# Reading a nanobody interface on thioredoxin

The surface this nanobody covers on thioredoxin from Chitinophaga skermanii runs from neighboring helices, across short loops, to an exposed strand. It mixes aromatic and aliphatic side chains with charges of both signs.

Target sequence: MIFVTSDNRFESDVLYVDKLVLVDVVAEWCRPCKEMRPIMEELAKTFAGKLIVGLIDLDSNPKTAKHYKIHSIPTFLLFKNGKLVEKIVGAHPMAEFVKHIEKHGSV

Starting nanobody: EVKLVESGGGLVQPGGSLRLSCAASGSTRGVVSMGWYRQTPGKQRDLVADILDSGEADYGDSVKGRFTISRDNTKNTVYLQMNSLKPEDTAVYYCYGEVFLGPDYWGQGTQVTVSS

Computed backbone of the complex, before any changes:
Amino acid sequence: MIFVTSDNRFESDVLYVDKLVLVDVVAEWCRPCKEMRPIMEELAKTFAGKLIVGLIDLDSNPKTAKHYKIHSIPTFLLFKNGKLVEKIVGAHPMAEFVKHIEKHGSV
Amino acid sequence: EVKLVESGGGLVQPGGSLRLSCAASGSTRGVVSMGWYRQTPGKQRDLVADILDSGEADYGDSVKGRFTISRDNTKNTVYLQMNSLKPEDTAVYYCYGEVFLGPDYWGQGTQVTVSS
Repeated sequence: MIFVTSDNRFESDVLYVDKLVLVDVVAEWCRPCKEMRPIMEELAKTFAGKLIVGLIDLDSNPKTAKHYKIHSIPTFLLFKNGKLVEKIVGAHPMAEFVKHIEKHGSV
Repeated sequence: EVKLVESGGGLVQPGGSLRLSCAASGSTRGVVSMGWYRQTPGKQRDLVADILDSGEADYGDSVKGRFTISRDNTKNTVYLQMNSLKPEDTAVYYCYGEVFLGPDYWGQGTQVTVSS
């Protein structure tokens, strides 16, 4: 299951979570972001219990965009125990995300 | 609570170099980036450089190509290598730690003076 977060909830939803958290930075106008959604859902299912997958809207959450230097979307932020360990810019096949998740997690 | 301790400022001739250090201690989990601002009397603090935990860095336009920010995550320390210093670089340099929610953390400042 993919959760939705925001600037005001980001600390509790992402930074103070003791798991891998993958945050998908998106916007309504972004077609590639929508095309990536099935991959994000499959990752959440495949790594259930070890990975949490979240979503944040760029346009309504300027603090997240500023803090993590988001200049294009989709962008994916992978956190391990609250620390940013990967920033993945653009659309990618599922195998690329699996590689990053396995690199930072003992699945 | 995050505590930031700067070092490395001083007096240097034009064209010279300095290296600033900033060590962070305490509860650093909520800190999303670290970096340097500088301030001349009567002006606002201007971004010099900042860096994410991932190593991604940004620079102010006036220092790009001359200054390099880096970090050592094992020591929670950031460094600013300042090369080809100009009199215009004279300022108090502040380390900062950017927090997602709440006020950012600031060091006490260190003076850099570029003068013959």

The structures and the effects on binding here all come from computation, and none is measured. Numbering is sequential along each chain, not by an antibody scheme. Mutations are always in the binder, and each mutant is built on the running best and compared with it.

## The helical patch and the K69 loop

Problem: In CDR1, S33 has no steady contact. In CDR3, F100 rests against target D7, F10, E11, L15, T64, H67 and Y68. Up, down or flat: predicted binding after S33->A/F100->Y?

Solution: Up, and both mutations carry forward. Y100 keeps most of the packing and hydrogen-bonds to target T64 and the D7 backbone, while binder L101 moves from E11 to K63. A33 stays out of contact. The new hydroxyl plausibly helps, though the mutations are not separated.

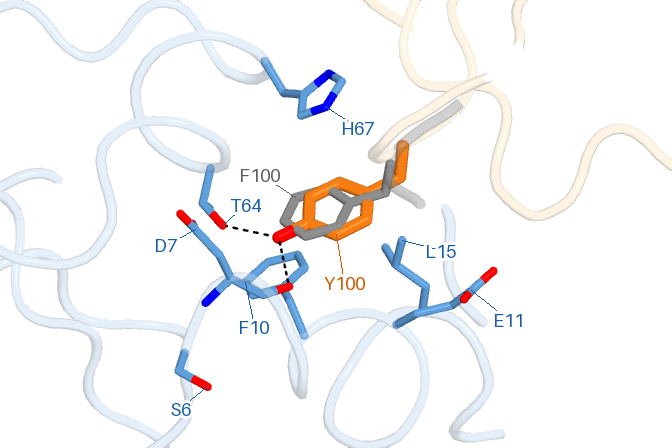
F100->Y near target D7, F10, T64 and H67, with the old side chain gray, the new one orange and target residues blue. Dashes in these pictures mark polar contacts in a single prediction; the text follows the consensus of the predictions, so the two can differ.

Problem: CDR2's D58 forms a salt bridge with target K69, and L101 touches target K63 and H67. Would D58->H/L101->F change predicted binding?

Solution: Yes, it is predicted to be far weaker, with no reliable placement on the target. Lost charge, added bulk or both could be responsible.

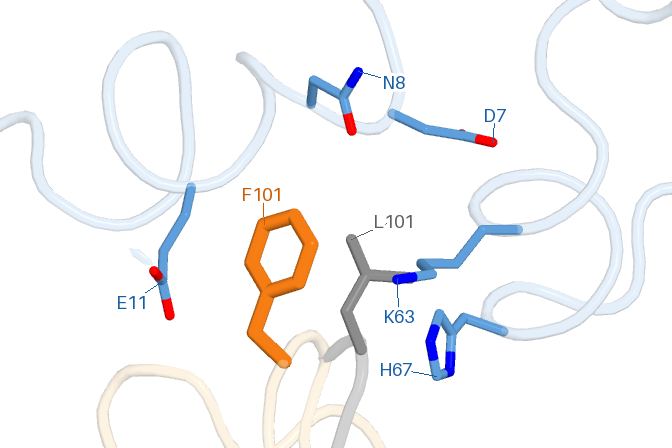
L101->F near target E11, K63 and H67.

Problem: Is D58->L, which changes only that partner of target K69, a predicted upgrade?

Solution: No, a steep downgrade, and the complex becomes uncertain. Leucine is close to aspartate in size but cannot pair with lysine, which suggests the charge matters.

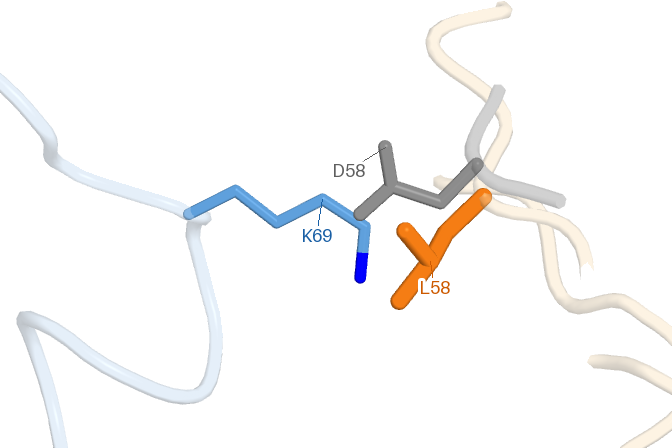
D58->L beside target K69.

Problem: CDR2's D50 also forms a salt bridge with target K69. If D50->Y were the only difference from the running best, would predicted binding remain the same?

Solution: No, it would drop sharply. No convincing pose emerges, perhaps because tyrosine both removes a charge and crowds the lysine.

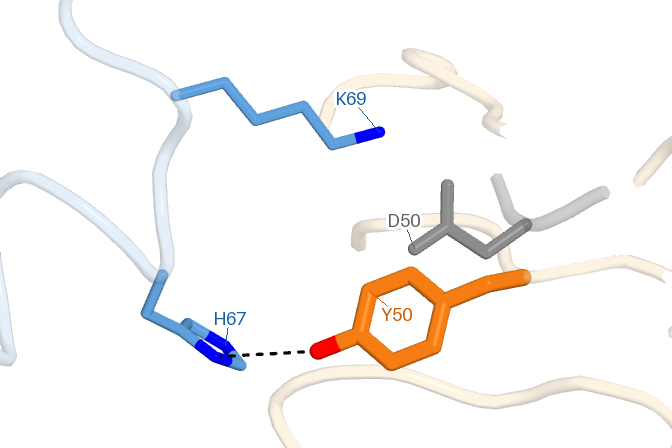
D50->Y near target H67 and K69.

Problem: Y100 lies against target F10, L15, T64, H67 and Y68. Up, down or flat: predicted binding after Y100->S?

Solution: Far down, without a dependable pose. Serine keeps a hydroxyl but is probably too short to fill the space or reach the same partners.

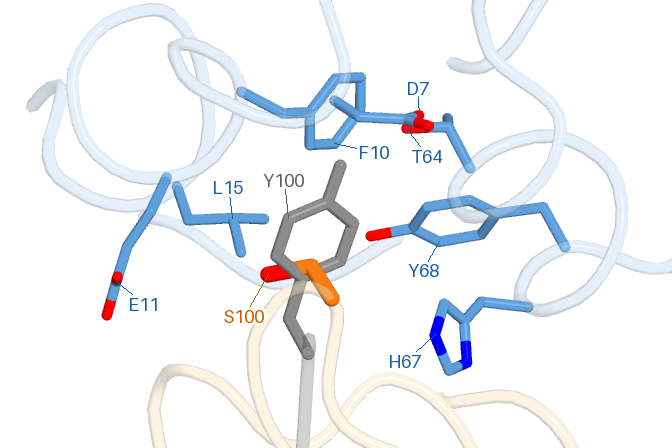
Y100->S among target F10, L15, T64, H67 and Y68.

## CDR1 and CDR2 around K83

Problem: CDR1's T28 hydrogen-bonds to target K83 through backbone and side chain, and CDR2's D53 forms a salt bridge with it. Would T28->Y/D53->I change predicted binding?

Solution: Yes, the prediction is much weaker and the placement unclear. Both positions lose small polar groups beside the lysine, so neither can be singled out.

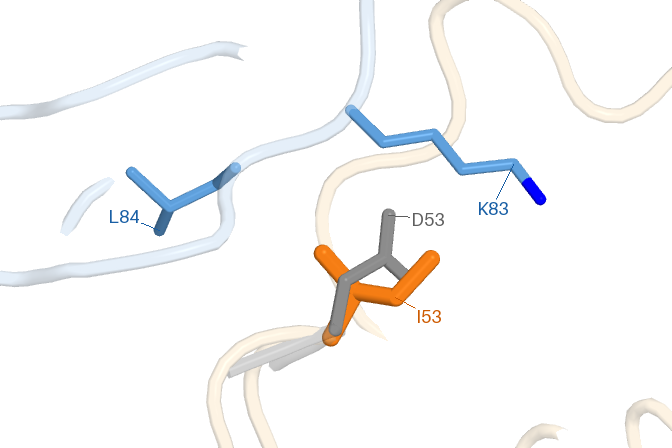
D53->I near target K83 and L84.

Problem: Is T28->A, at the same contact with target K83, a predicted upgrade?

Solution: No, a large downgrade, with no settled pose. Alanine can still offer a backbone hydrogen bond, so threonine's side chain seems to contribute, through its hydroxyl or by shaping the loop.

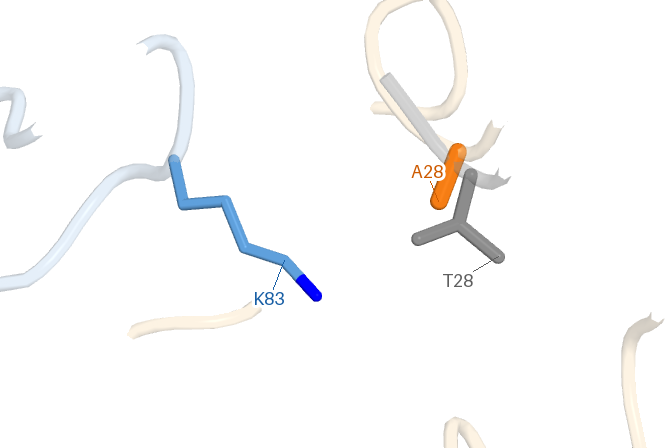
T28->A beside target K83.

Problem: CDR2's L52 sits against target Y68 and K69. If L52->G were the only difference, would predicted binding remain the same?

Solution: No, it would fall a long way, and the binder finds no clear position. Glycine likely leaves a gap against the tyrosine ring and the lysine's carbon chain.

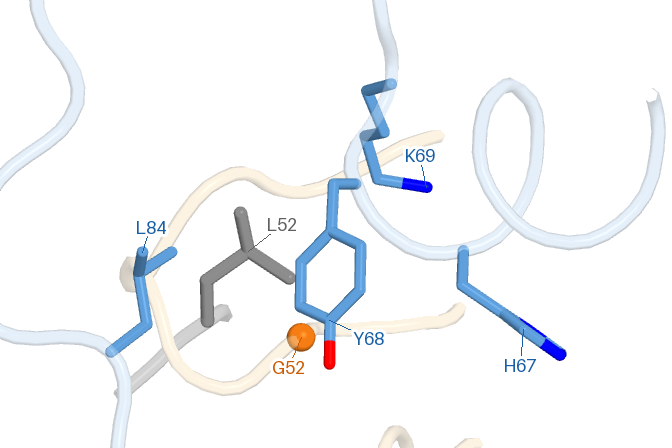
L52->G near target Y68, K69 and L84.

Problem: CDR1's R29 forms a salt bridge with target D18, hydrogen-bonds to the L15 and N81 backbones, and lies along Y16. Up, down or flat: predicted binding after R29->S?

Solution: Well down, with no trustworthy pose. Serine presumably lacks the length and positive charge to tie these loops together.

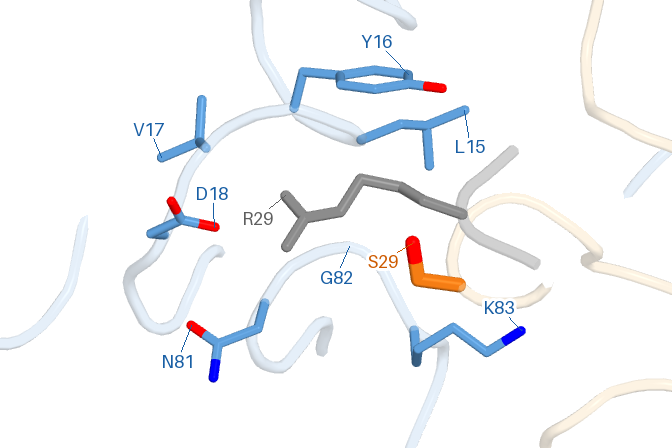
R29->S, laid onto the earlier design's pose, near target L15, Y16, D18 and N81.

Problem: While R29 reaches target D18, CDR3's E98 touches and hydrogen-bonds to target H67. Would R29->H/E98->D change predicted binding?

Solution: Yes, it comes out far weaker, and the arrangement is unresolved. Both replacements are shorter and histidine is mostly neutral, so either could fail to hold its partner.

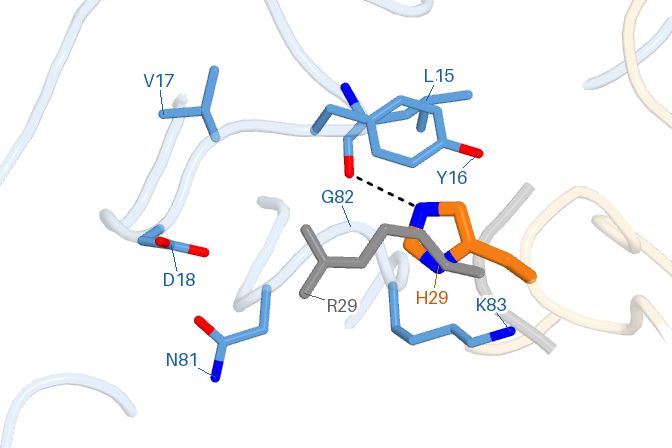
R29->H near target L15, Y16, D18 and N81.

Problem: Is T28->I a predicted upgrade at the hydrogen bonds to target K83?

Solution: No, a major downgrade, with the pose in doubt. Isoleucine keeps threonine's branching but not its hydroxyl, which points to the polar group as the useful feature.

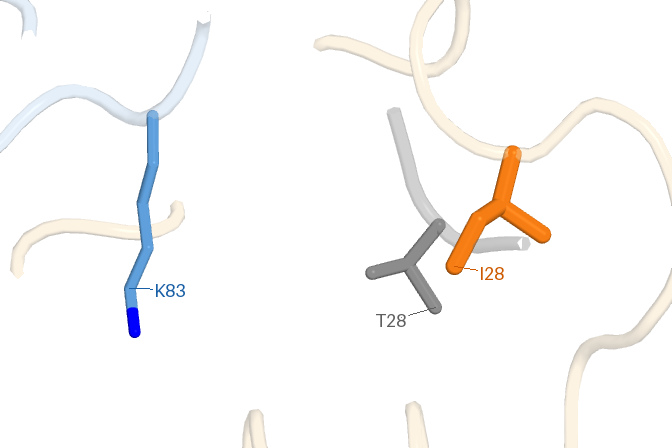
T28->I beside target K83.

Problem: T28 bonds to target K83, while CDR3's V99 only grazes target H67. If T28->L/V99->Y were the only difference, would predicted binding remain the same?

Solution: No, it would decrease. Y99 hydrogen-bonds to target E11, but L28 has no steady contact and binder D53 loses its salt bridge to K83. This fits a preference for threonine at 28. Y99 might soften the loss, but it is not tested alone.

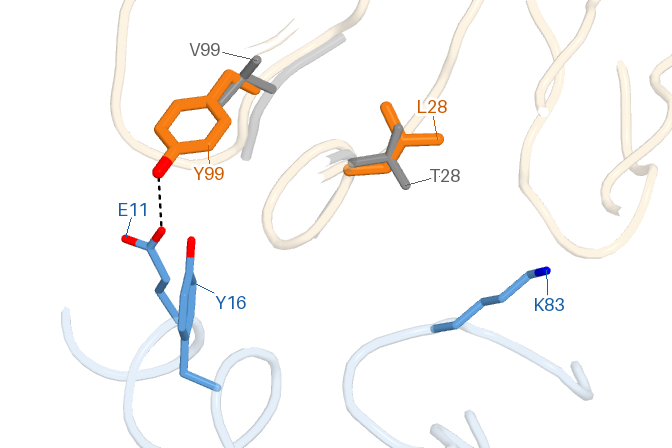
T28->L/V99->Y near target E11, Y16 and K83.

## The rim at Y16 and L84

Problem: CDR1's G30 just brushes target L15 and Y16. Up, down or flat: predicted binding after G30->R?

Solution: Up, and this becomes the running best. R30 lies against target Y16 and E11 and forms a salt bridge with E11. These gains apparently outweigh the loss of T28's side-chain bond to K83 and some R29 contacts. That the T28 bond can lapse here suggests it is not the whole explanation for position 28.

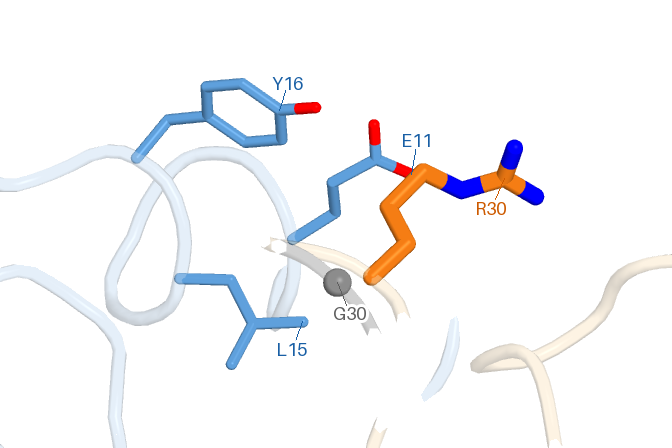
G30->R near target E11, L15 and Y16.

Problem: D53 forms a salt bridge with target K83 and touches L84. Would D53->G change predicted binding?

Solution: Yes, it is predicted to be stronger, and G53 carries forward. Glycine hardly reaches L84, binder S54 now meets target E86, and D58 keeps its salt bridge to K69 with less packing. The contacts do not readily explain the gain. Glycine may let the CDR2 turn relax.

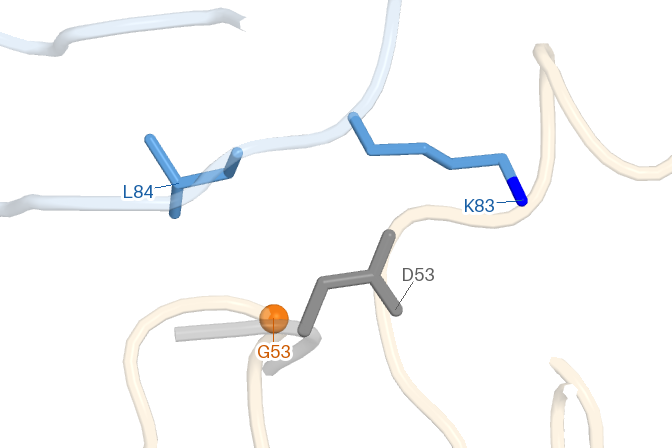
D53->G near target K83 and L84.

## CDR3 against the helices, CDR2 at K69

Problem: D58 pairs with target K69, and Y100 hydrogen-bonds to target D7 and T64 from the helical patch. Is D58->E/Y100->F a predicted upgrade?

Solution: No, a downgrade. E58 keeps the salt bridge and F100 keeps the packing, but the hydrogen bonds at position 100 disappear. The missing hydroxyl is a likely cause, although the longer acid may share the blame.

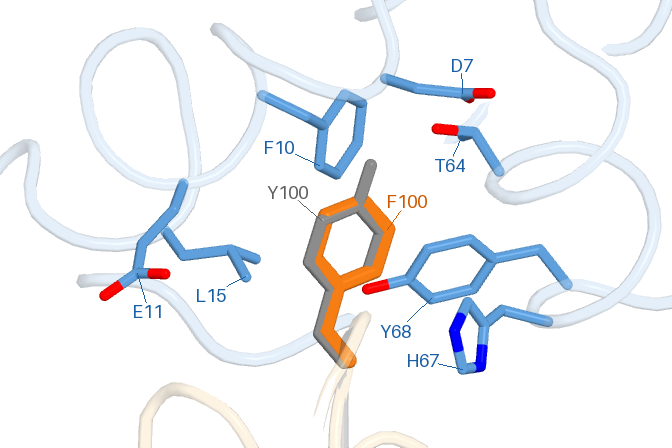
Y100->F among target D7, F10, L15, T64 and H67.

Problem: Y100's ring meets target F10, L15, H67 and Y68. If Y100->R were the only difference, would predicted binding remain the same?

Solution: No, it would decrease greatly, leaving no credible pose. A flexible, charged side chain probably suits this largely nonpolar hollow poorly.

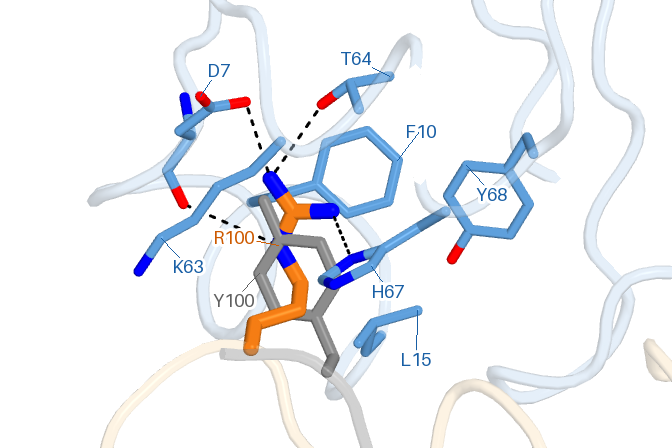
Y100->R among target F10, L15, K63, H67 and Y68.

Problem: Y100 combines that packing with hydrogen bonds to target T64 and the D7 backbone. Up, down or flat: predicted binding after Y100->Q?

Solution: Sharply down. Q100 still bonds to D7 and T64 and touches F10 and E11, but the packing against L15, H67 and Y68 is gone. Binder L101 also lets go of K63 and H67. Hydrogen bonds apparently cannot substitute for the ring.

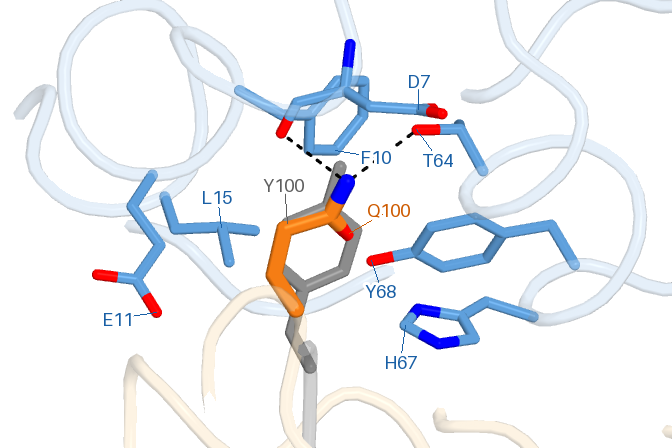
Y100->Q among target D7, F10, E11 and T64.

Problem: With D58 paired to target K69 and Y100 seated between the helices, would D58->Y/Y100->N change predicted binding?

Solution: Yes, it is expected to be far weaker, with no firm placement. The mutant gives up both the acid and the ring at 100, and earlier single mutants suggest either loss could suffice.

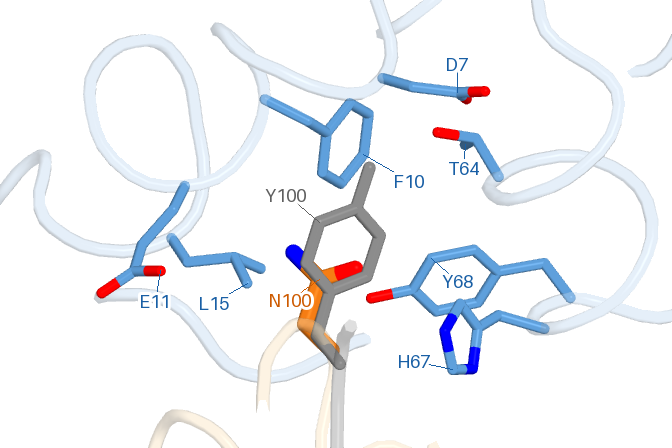
Y100->N, laid onto the earlier design's pose, among target D7, F10, T64 and H67.

## The whole interface

The best design carries G30->R/S33->A/D53->G/F100->Y. It is predicted to bind far better than the starting nanobody, with moderate confidence in the modelled interface.

Final nanobody: EVKLVESGGGLVQPGGSLRLSCAASGSTRRVVAMGWYRQTPGKQRDLVADILGSGEADYGDSVKGRFTISRDNTKNTVYLQMNSLKPEDTAVYYCYGEVYLGPDYWGQGTQVTVSS

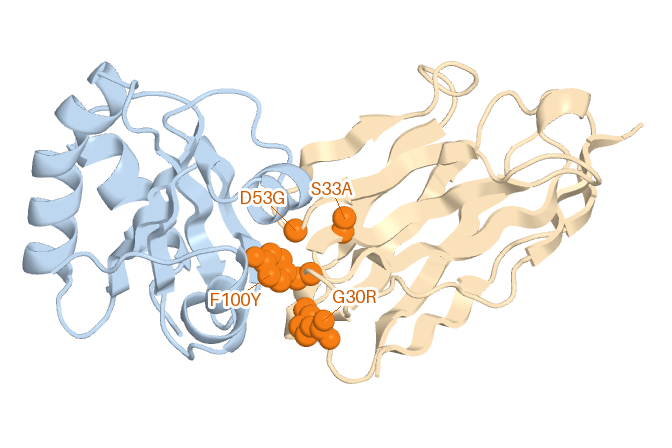
The final complex, with the target pale blue, the binder pale orange and side chains that differ from the start as orange spheres.

The predictions favor an aromatic ring at binder position 100, against target F10, L15, H67 and Y68, preferably tyrosine for its bonds to D7 and T64. In CDR1 they favor threonine at 28 beside target K83, and arginines at 29 and 30 to reach D18 and E11 on either side of Y16. In CDR2 they favor acids at 50 and 58 for target K69, leucine's nonpolar bulk at 52, and glycine over aspartate at 53.

Binder V32, E98 and L101 also meet target H67, and binder E56 pairs with K87, but none is tested alone. The changes the predictions warn against are removing the ring at 100, neutralizing the partners of K69, shortening R29 or L52, and putting a nonpolar side chain at 28.